# Designing a nanobody against phosphoserine phosphatase 1

The target was phosphoserine phosphatase 1 from Mycobacteriales: MPETPSPDSTSNHVTVALVRHGETDWNLEGRLQGSSDIPLNDEGRRQARDAGITLSAGSWNVLVSSPLVRAAETADIIGHVVGLTRSAAHDDLVERRFGHAEGLTGYEAWAYWPDGRYPGGESRADLAERGRRRLDLLAEDHRGRSVIAVAHGGVIRAILETIIGHPPPRISNAGISVVETDGTGWTVRTIDSVPVRRRRF

The starting nanobody, numbered sequentially along its chain, was: EVQLVESGGGLVQTGDSLRLSCAASGSIIGTNDVAWFRQAPGKQRELVARVLYHGRTDYADFAKVRFTISRDTAKQTVYLQMSSLRPEDTAVYYCAVRQDGDPYWGQGTQVTVSS

In silico complex, binder last:
């Protein structure tokens, strides 16, 4: 945790916890979910409660999510644990669209589209643009506060990539990645609860 | 960057066994779904077997009895043990990883089964 708190409402400091939704049956089956509205399974709900407990060690002011049910329910479960009500659902936090590949297992999608160019699918560039735009808007709208934003693995990884300049590792279901800004740029503190370290040689 | 290198292919006779290996860069095995595919001349690539990141395995019908997928996360390697090989198993065998919905493929290893 930073040792220098933001003491007033004129602060440009914002902390955002990007939380991947809990497990669904389509995660277990290896199916591409995209914009399909697949609910959490029982393990996913347990994971969401655990993420809420982890987050309760910090102070959070705002809770938002993607409108897809797996993210919204994850957010509501976290909110119950940390004492927050979800205040918004943001369309640009939804998962990468996979178009005609949605609902297929990875091996079915690999067979039909070995290059990953799914008809009706969303480009990684467009995903990153909308995800980063939402992150920037959260900072603008919540100056001096700490935000929990529940979304999806693809969009979270795309957001993080715009900050660190290279693909991040896979993020676990209900995994928590923390980013912060002082108004001049974003820094990644943790990815999937692992501190980001700098290595120079 | 995802790098996958297959090995273990070759020319064998009907009834023989082979073990294919797929060496992966970084920390890919155990954190991503991994699969073996094959492609015979003039045919589309088809799934042989996969292992999901959490360890569940699935097989194509033709492979269920004769082939076994396994992995070693410490060595970052995925294996395909092939038994009772038949001429119709002749194909280029590919290792593949799915990351963020996108496929990444190795270069393939040729398996040729003669009668």
């Amino acid at each position: 945790m930073p040792e220098t708190p933001s003491p007033d409402s004129t602060s440009n400091h914002v902390t955002v916890a990007l939380v991947r939704h809990g497990e669904t049956d389509w995660n277990l089956e290896g199916r591409l979910q995209g914009s399909s509205d697949i609910p959490l399974n029982d393990e996913g709900r347990r994971q969401a409660r655990d993420a809420g407990i982890t987050l309760s060690a910090g102070s959070w002011n705002v809770l938002v999510s993607s409108p897809l049910v797996r993210a919204a329910e994850t957010a509501d479960i976290i909110g119950h644990v940390v004492g927050l009500t979800r205040s918004a659902a943001h369309d640009d936090l939804v998962e990468r669209r996979f178009g005609h590949a949605e609902g297929l297992t990875g091996y079915e999608a690999w067979a039909y589209w070995p290059d990953g160019r799914y008809p009706g699918g969303e480009s990684r560039a467009d995903l990153a643009e909308r995800g980063r735009r939402r992150l920037d808007l959260l900072a603008e709208d919540h100056r001096g506060r700490s935000v929990i934003a529940v979304a999806h693995g693809g969009v979270i990884r795309a957001i993080l990539e715009t900050i660190i300049g290279h693909p991040p590792p896979r993020i676990s279901n209900a995994g928590i990645s923390v980013v912060e800004t002082d108004g001049t740029g974003w820094t990644v503190r943790t990815i999937d609860s692992v501190p980001v370290r700098r290595r120079r040689f | 960057e995802v790098q996958l290198v297959e090995s273990g292919g070759g020319l064998v006779q009907t009834g023989d066994s082979l073990r294919l290996s797929c060496a992966a860069s970084g920390s890919i095995i155990g954190t991503n779904d991994v699969a073996w595919f094959r492609q015979a001349p003039g045919k589309q690539r088809e799934l042989v077997a996969r292992v999901l990141y959490h360890g569940r395995t699935d097989y194509a019908d033709f492979a269920k009895v004769r082939f076994t997928i396994s992995r070693d996360t410490a060595k970052q390697t995925v294996y395909l043990q092939m038994s009772s090989l038949r001429p119709e198993d002749t194909a280029v065998y590919y290792c593949a990883v799915r990351q963020d919905g996108d496929p990444y493929w190795g270069q393939g290893t040729q398996v040729t089964v003669s009668s």

All structures and binding outcomes here were computed, and none was checked by experiment.

## CDR1 and the target's aromatic patch

The first variant, Ala35Tyr in the binder's CDR1, was a better predicted binder than the starting design. Alanine had touched only target Trp110, whereas tyrosine lay against both Tyr107 and Trp110 on a target helix. The larger ring probably covered this aromatic surface more fully, although several contacts elsewhere also shifted. This design became the incumbent, the best so far and the base for further edits.

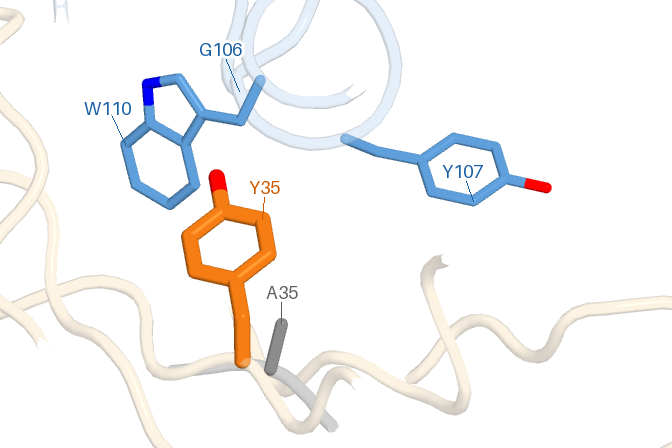
Ala35Tyr beside target Tyr107 and Trp110, with the old side chain gray, the new one orange and target residues blue. In every panel, a dashed line is a polar contact in that particular model; the description keeps to bonds found in a majority of the models.

## CDR2 and the target's Leu28 to Gly30 stretch

Arg50Gly with Thr57Ile was expected to be a stronger binder than the incumbent. Binder Arg50 had hydrogen-bonded to the backbone of target Glu29, glycine made no lasting contact, and position 57 had none before or after. The contacts did not explain the gain, and neither edit could be credited alone. Both were carried forward with Tyr35.

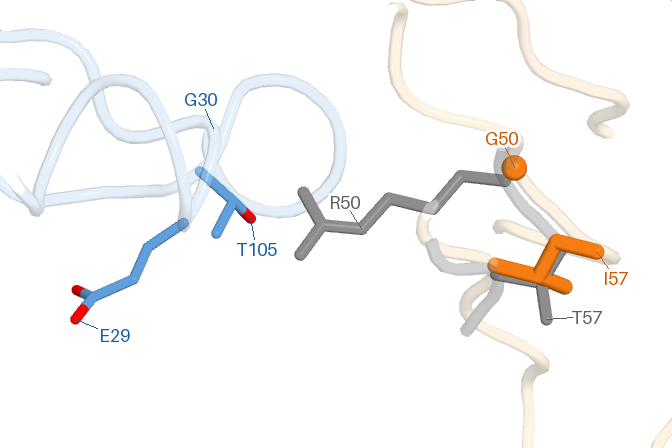
Arg50Gly and Thr57Ile, shown with target Glu29, Gly30 and Thr105.

Leu52Val gave a much poorer predicted binder. Leucine had only grazed target Leu28, Glu29 and Gly30. The shorter valine made no steady contact, and binder His54 lost its packing on target Leu28. Leucine may have helped to shape CDR2, which would make it more important than its light contacts suggested, and it stayed.

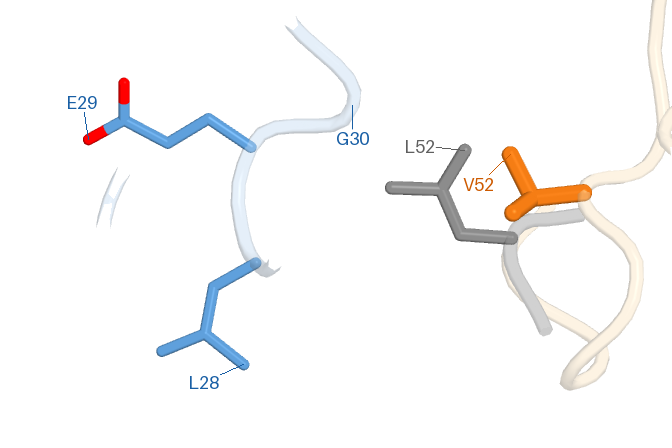
Leu52Val near target Leu28, Glu29 and Gly30.

## CDR3 and the neighboring loops

Combining Leu52Lys with the CDR3 edit Asp100Tyr produced a poorer predicted binder. Lysine made no steady contact, and binder His54 again came away from target Leu28. Tyrosine kept the backbone hydrogen bond to target Arg96 but merely rested against target Arg124 and Arg157, where aspartate had formed salt bridges. Either loss could have been responsible, and neither edit was kept.

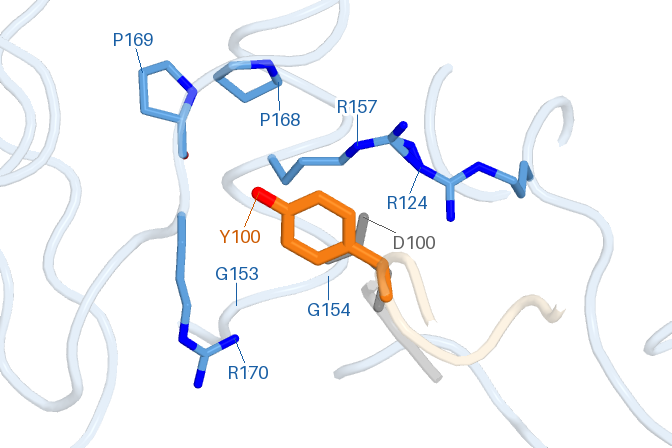
Asp100Tyr with target Arg124, Gly153, Gly154 and Arg157.

The variant carrying Arg98Tyr and Gly101Asp was expected to be a much weaker binder and was dropped. Tyr98 stayed against target Trp110 but traded arginine's hydrogen bond to the backbone of target Gly30 for one to that of target Pro114. Asp101 kept glycine's backbone bond to target Tyr118 while pressing against target Leu32, Phe98, Trp110 and Tyr118. Placing a carboxylate among such hydrophobic groups is usually costly, though this variant alone could not separate the two edits.

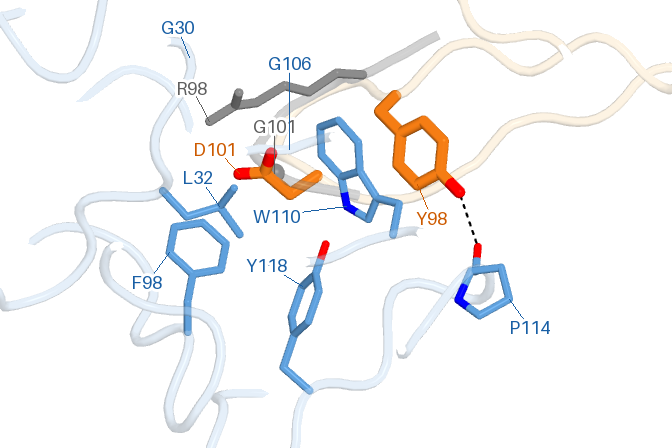
Arg98Tyr and Gly101Asp among target Gly30, Leu32, Phe98, Trp110, Pro114 and Tyr118.

Gln99Glu left predicted binding about the same. Glutamine had only brushed target Arg157, whereas glutamate formed a salt bridge with it and a backbone hydrogen bond to target Arg124. The cost of stripping water from the new charge may have offset those interactions. The incumbent kept Gln99.

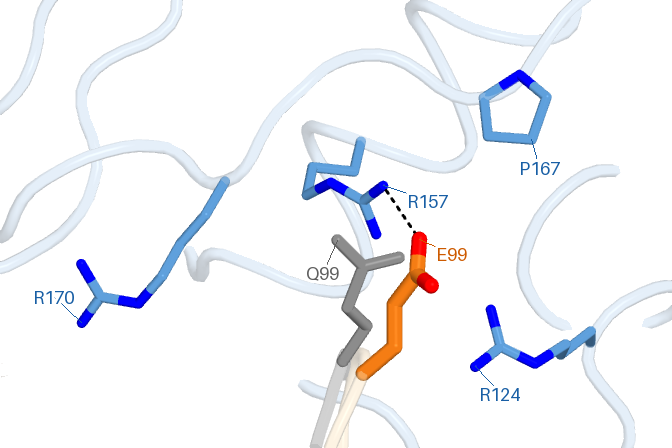
Gln99Glu near target Arg124 and Arg157.

Arg56Tyr together with Tyr104Val made a comparable predicted binder. Binder Arg56 had made glancing contact with target Leu28 and Glu29, as had binder Tyr104 with target Arg124, and neither replacement engaged the target steadily. Hydrogen bonds appeared elsewhere, to target Tyr107, Trp110 and Tyr118, without a net benefit. Both positions seemed peripheral, and the edits were not retained.

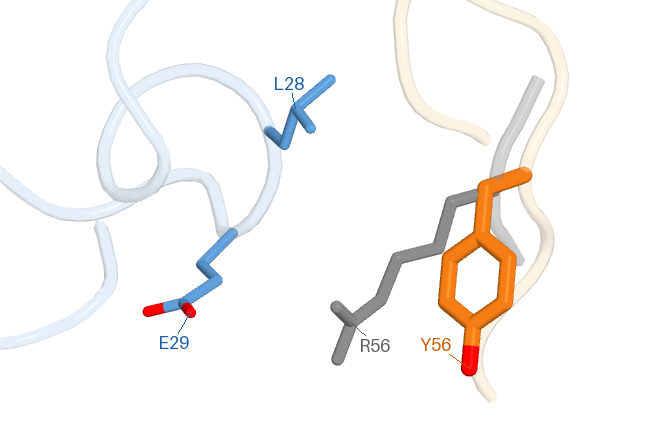
Arg56Tyr beside target Leu28 and Glu29.

With Asn32Asp and Tyr104Pro, the nanobody became a far poorer predicted binder. In the incumbent, Asn32 of CDR1 lay against target Arg170 and Tyr104 skimmed target Arg124. The variant could not be placed reliably on the target, so there were no new contacts to interpret. Proline might have distorted the base of CDR3, but the new charge could also have mattered, and both edits were discarded.

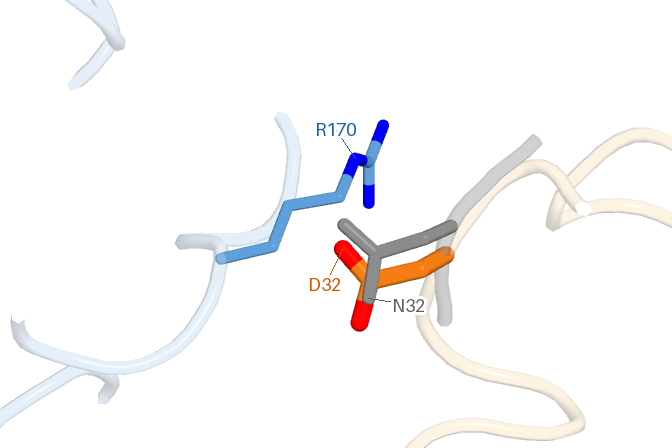
Asn32Asp next to target Arg170.

Asp58Gln plus Gly101Arg was expected to bind much more weakly and was set aside. Binder Asp58 had rested on target Tyr107, and binder Gly101 had used its backbone to bond with target Tyr118. No dependable model of the complex emerged. One possibility was that arginine was too bulky for the space around glycine, although the edit at 58 was never tried alone.

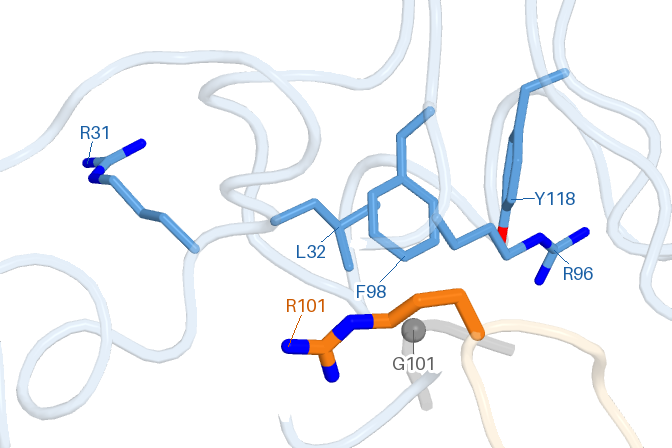
Gly101Arg with target Leu32, Arg96, Phe98 and Tyr118.

## Binder positions around target Trp110

Tyr35Lys yielded a far poorer predicted binder than the incumbent. It removed the ring that had spanned target Tyr107 and Trp110, and the variant had no convincing binding arrangement. A flexible, charged chain was presumably a poor substitute for a broad ring on this surface, and tyrosine stayed.

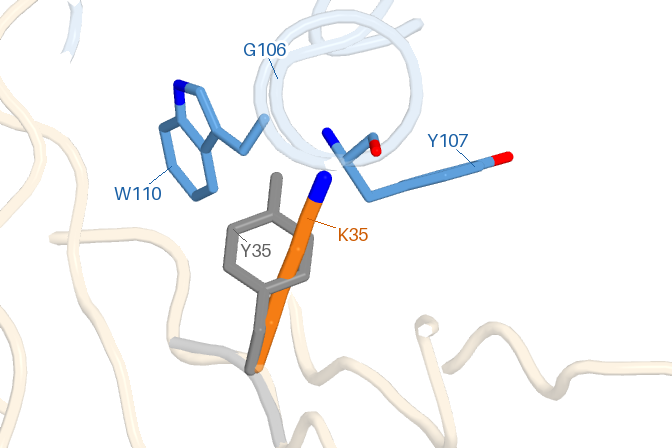
Tyr35Lys laid onto the earlier design's pose, beside target Tyr107 and Trp110.

On its own, Arg98Tyr was expected to bind about as well as the incumbent and was not adopted. Tyrosine gave up arginine's contacts with target Gly30, packed against target Trp110 and Pro114, and bonded to the Pro114 backbone, while binder Trp105 lost its own bond there. This apparently even trade pointed to Gly101Asp as the main liability in the earlier pair, at least alongside Tyr98.

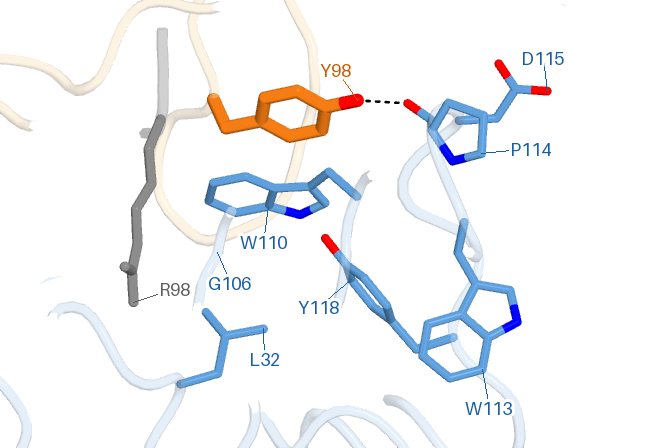
Arg98Tyr among target Leu32, Trp110, Pro114 and Tyr118.

The Tyr35Gln variant was a poorer predicted binder. Glutamine still reached both target Tyr107 and Trp110, so simply touching them appeared insufficient. A narrow polar amide probably offered less favorable packing than an aromatic face, and the incumbent stood.

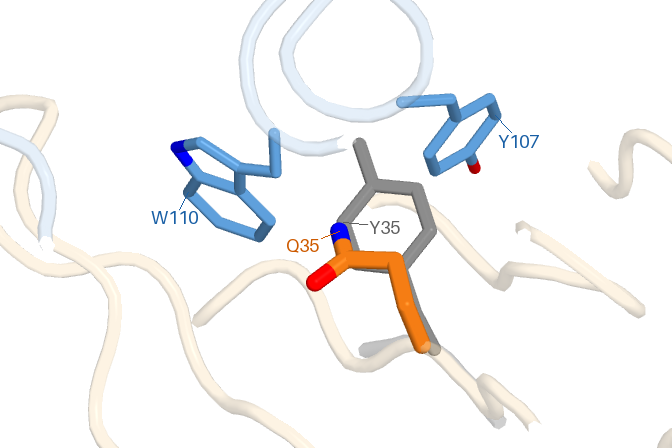
Tyr35Gln against target Tyr107 and Trp110.

Arg98Ile was expected to make a weaker binder. Isoleucine remained against target Trp110 but lost both the packing and the hydrogen bond with target Gly30. Unlike tyrosine, it found no new partner in exchange, which may have accounted for the difference. The edit was not kept.

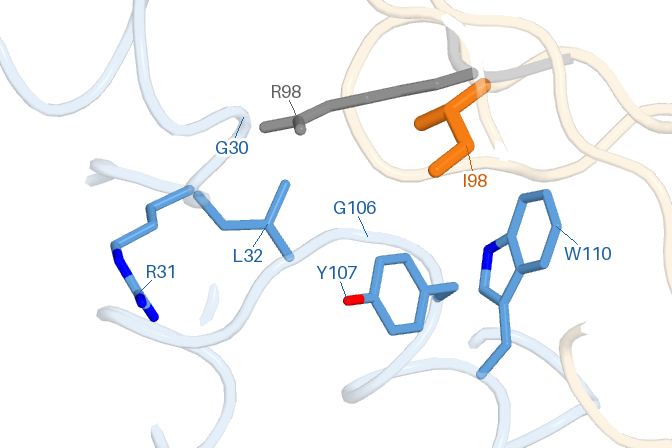
Arg98Ile near target Gly30, Leu32 and Trp110.

## CDR3 and the target's arginine cluster

Asp100Asn resulted in a poorer predicted binder. Asparagine preserved the backbone bond to target Arg96, still packed against target Arg157 and hydrogen-bonded to it, but the salt bridges to target Arg124 and Arg157 were gone. Because the two side chains are almost the same size, the comparison suggested that the negative charge itself mattered. Aspartate was retained.

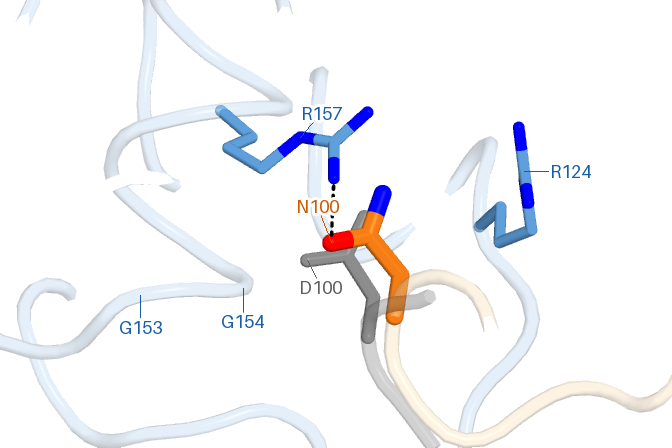
Asp100Asn with target Arg124, Gly153, Gly154 and Arg157.

Pairing Asp100Ile with Asp102Gly gave a variant expected to be a much weaker binder. In the incumbent, Asp100 formed salt bridges with target Arg124 and Arg157, and its Asp102 did so with target Arg96 and Arg124. Without them, the nanobody had no trustworthy placement. Losing both charges was a likely cause, perhaps compounded by glycine loosening the loop, and the pair was rejected.

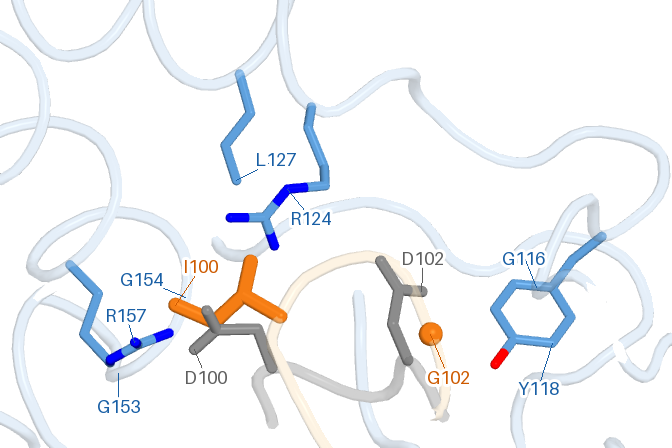
Asp100Ile and Asp102Gly laid onto the earlier design's pose, with target Tyr118, Arg124 and Arg157.

## The target helix bearing Tyr107 and Trp110

Tyr35Asp made a poorer predicted binder. Aspartate touched target Tyr107 but no longer reached target Trp110, and renewed packing there by binder Trp105 evidently did not compensate. As with alanine, lysine and glutamine, the result fitted a preference for a large aromatic side chain, so Tyr35 remained.

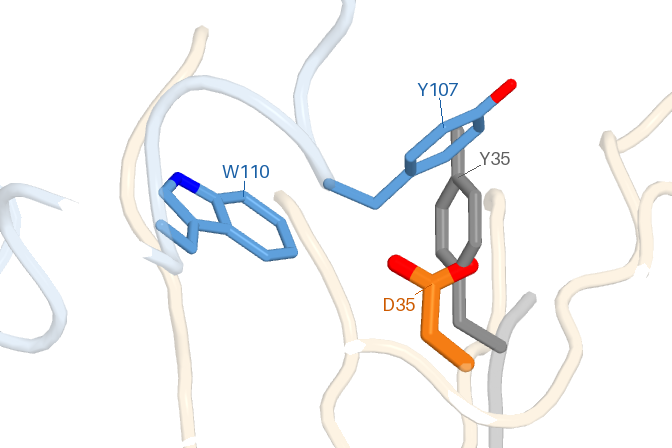
Tyr35Asp beside target Tyr107 and Trp110.

Arg98Asp made a better predicted binder and became the incumbent. Aspartate kept the contact with target Trp110 and lost those with target Gly30, while its CDR3 neighbors shifted. Binder Gln99 now packed against and hydrogen-bonded to target Arg157. Binder Asp100 gained contact with target Gly153 and kept its salt bridge to Arg157, but lost its packing on that residue and its bonds to target Arg96 and Arg124.

Removing the positive charge could not be the whole explanation, since tyrosine had made little difference and isoleucine had done worse. A more negative loop may have suited the nearby target arginines, although Asp98 formed no salt bridge of its own.

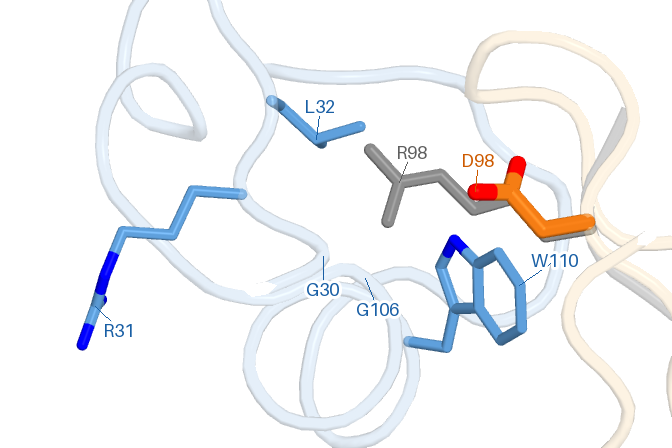
Arg98Asp near target Gly30, Leu32 and Trp110.

## The interface as a whole

The best design overall carried Ala35Tyr, Arg50Gly, Thr57Ile and Arg98Asp. Its interface was modeled with confidence, and it was expected to be a much stronger binder than the starting nanobody.

Its sequence was: EVQLVESGGGLVQTGDSLRLSCAASGSIIGTNDVYWFRQAPGKQRELVAGVLYHGRIDYADFAKVRFTISRDTAKQTVYLQMSSLRPEDTAVYYCAVDQDGDPYWGQGTQVTVSS

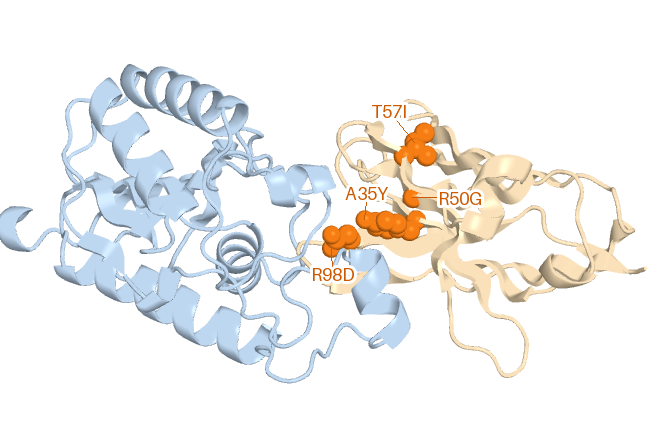
The final complex, with the target pale blue, the binder pale orange and side chains that differ from the start as orange spheres.

The predictions favored aromatic packing on target Tyr107 and Trp110. Tyrosine was the best residue tried at binder position 35, ahead of small, polar and charged alternatives. Binder Phe37, Leu47, Pro103 and Trp105 completed that patch, while binder Thr31, Asn32 and Tyr53 met target Arg170, though none of these was edited alone.

They also favored an acidic CDR3 facing target Arg96, Arg124 and Arg157. Binder Asp100 and Asp102 supplied the salt bridges, and aspartate was the best residue tried at 98. Placement mattered, since an acid at 99 added nothing overall and one at 101 appeared harmful.

In CDR2, the predictions preferred Leu52, along with Gly50 and Ile57 taken as a pair. The changes they argued against were shortening binder Leu52, giving up the ring at 35, neutralizing Asp100 and, on the evidence of paired edits, replacing Gly101 with a charged or bulky side chain.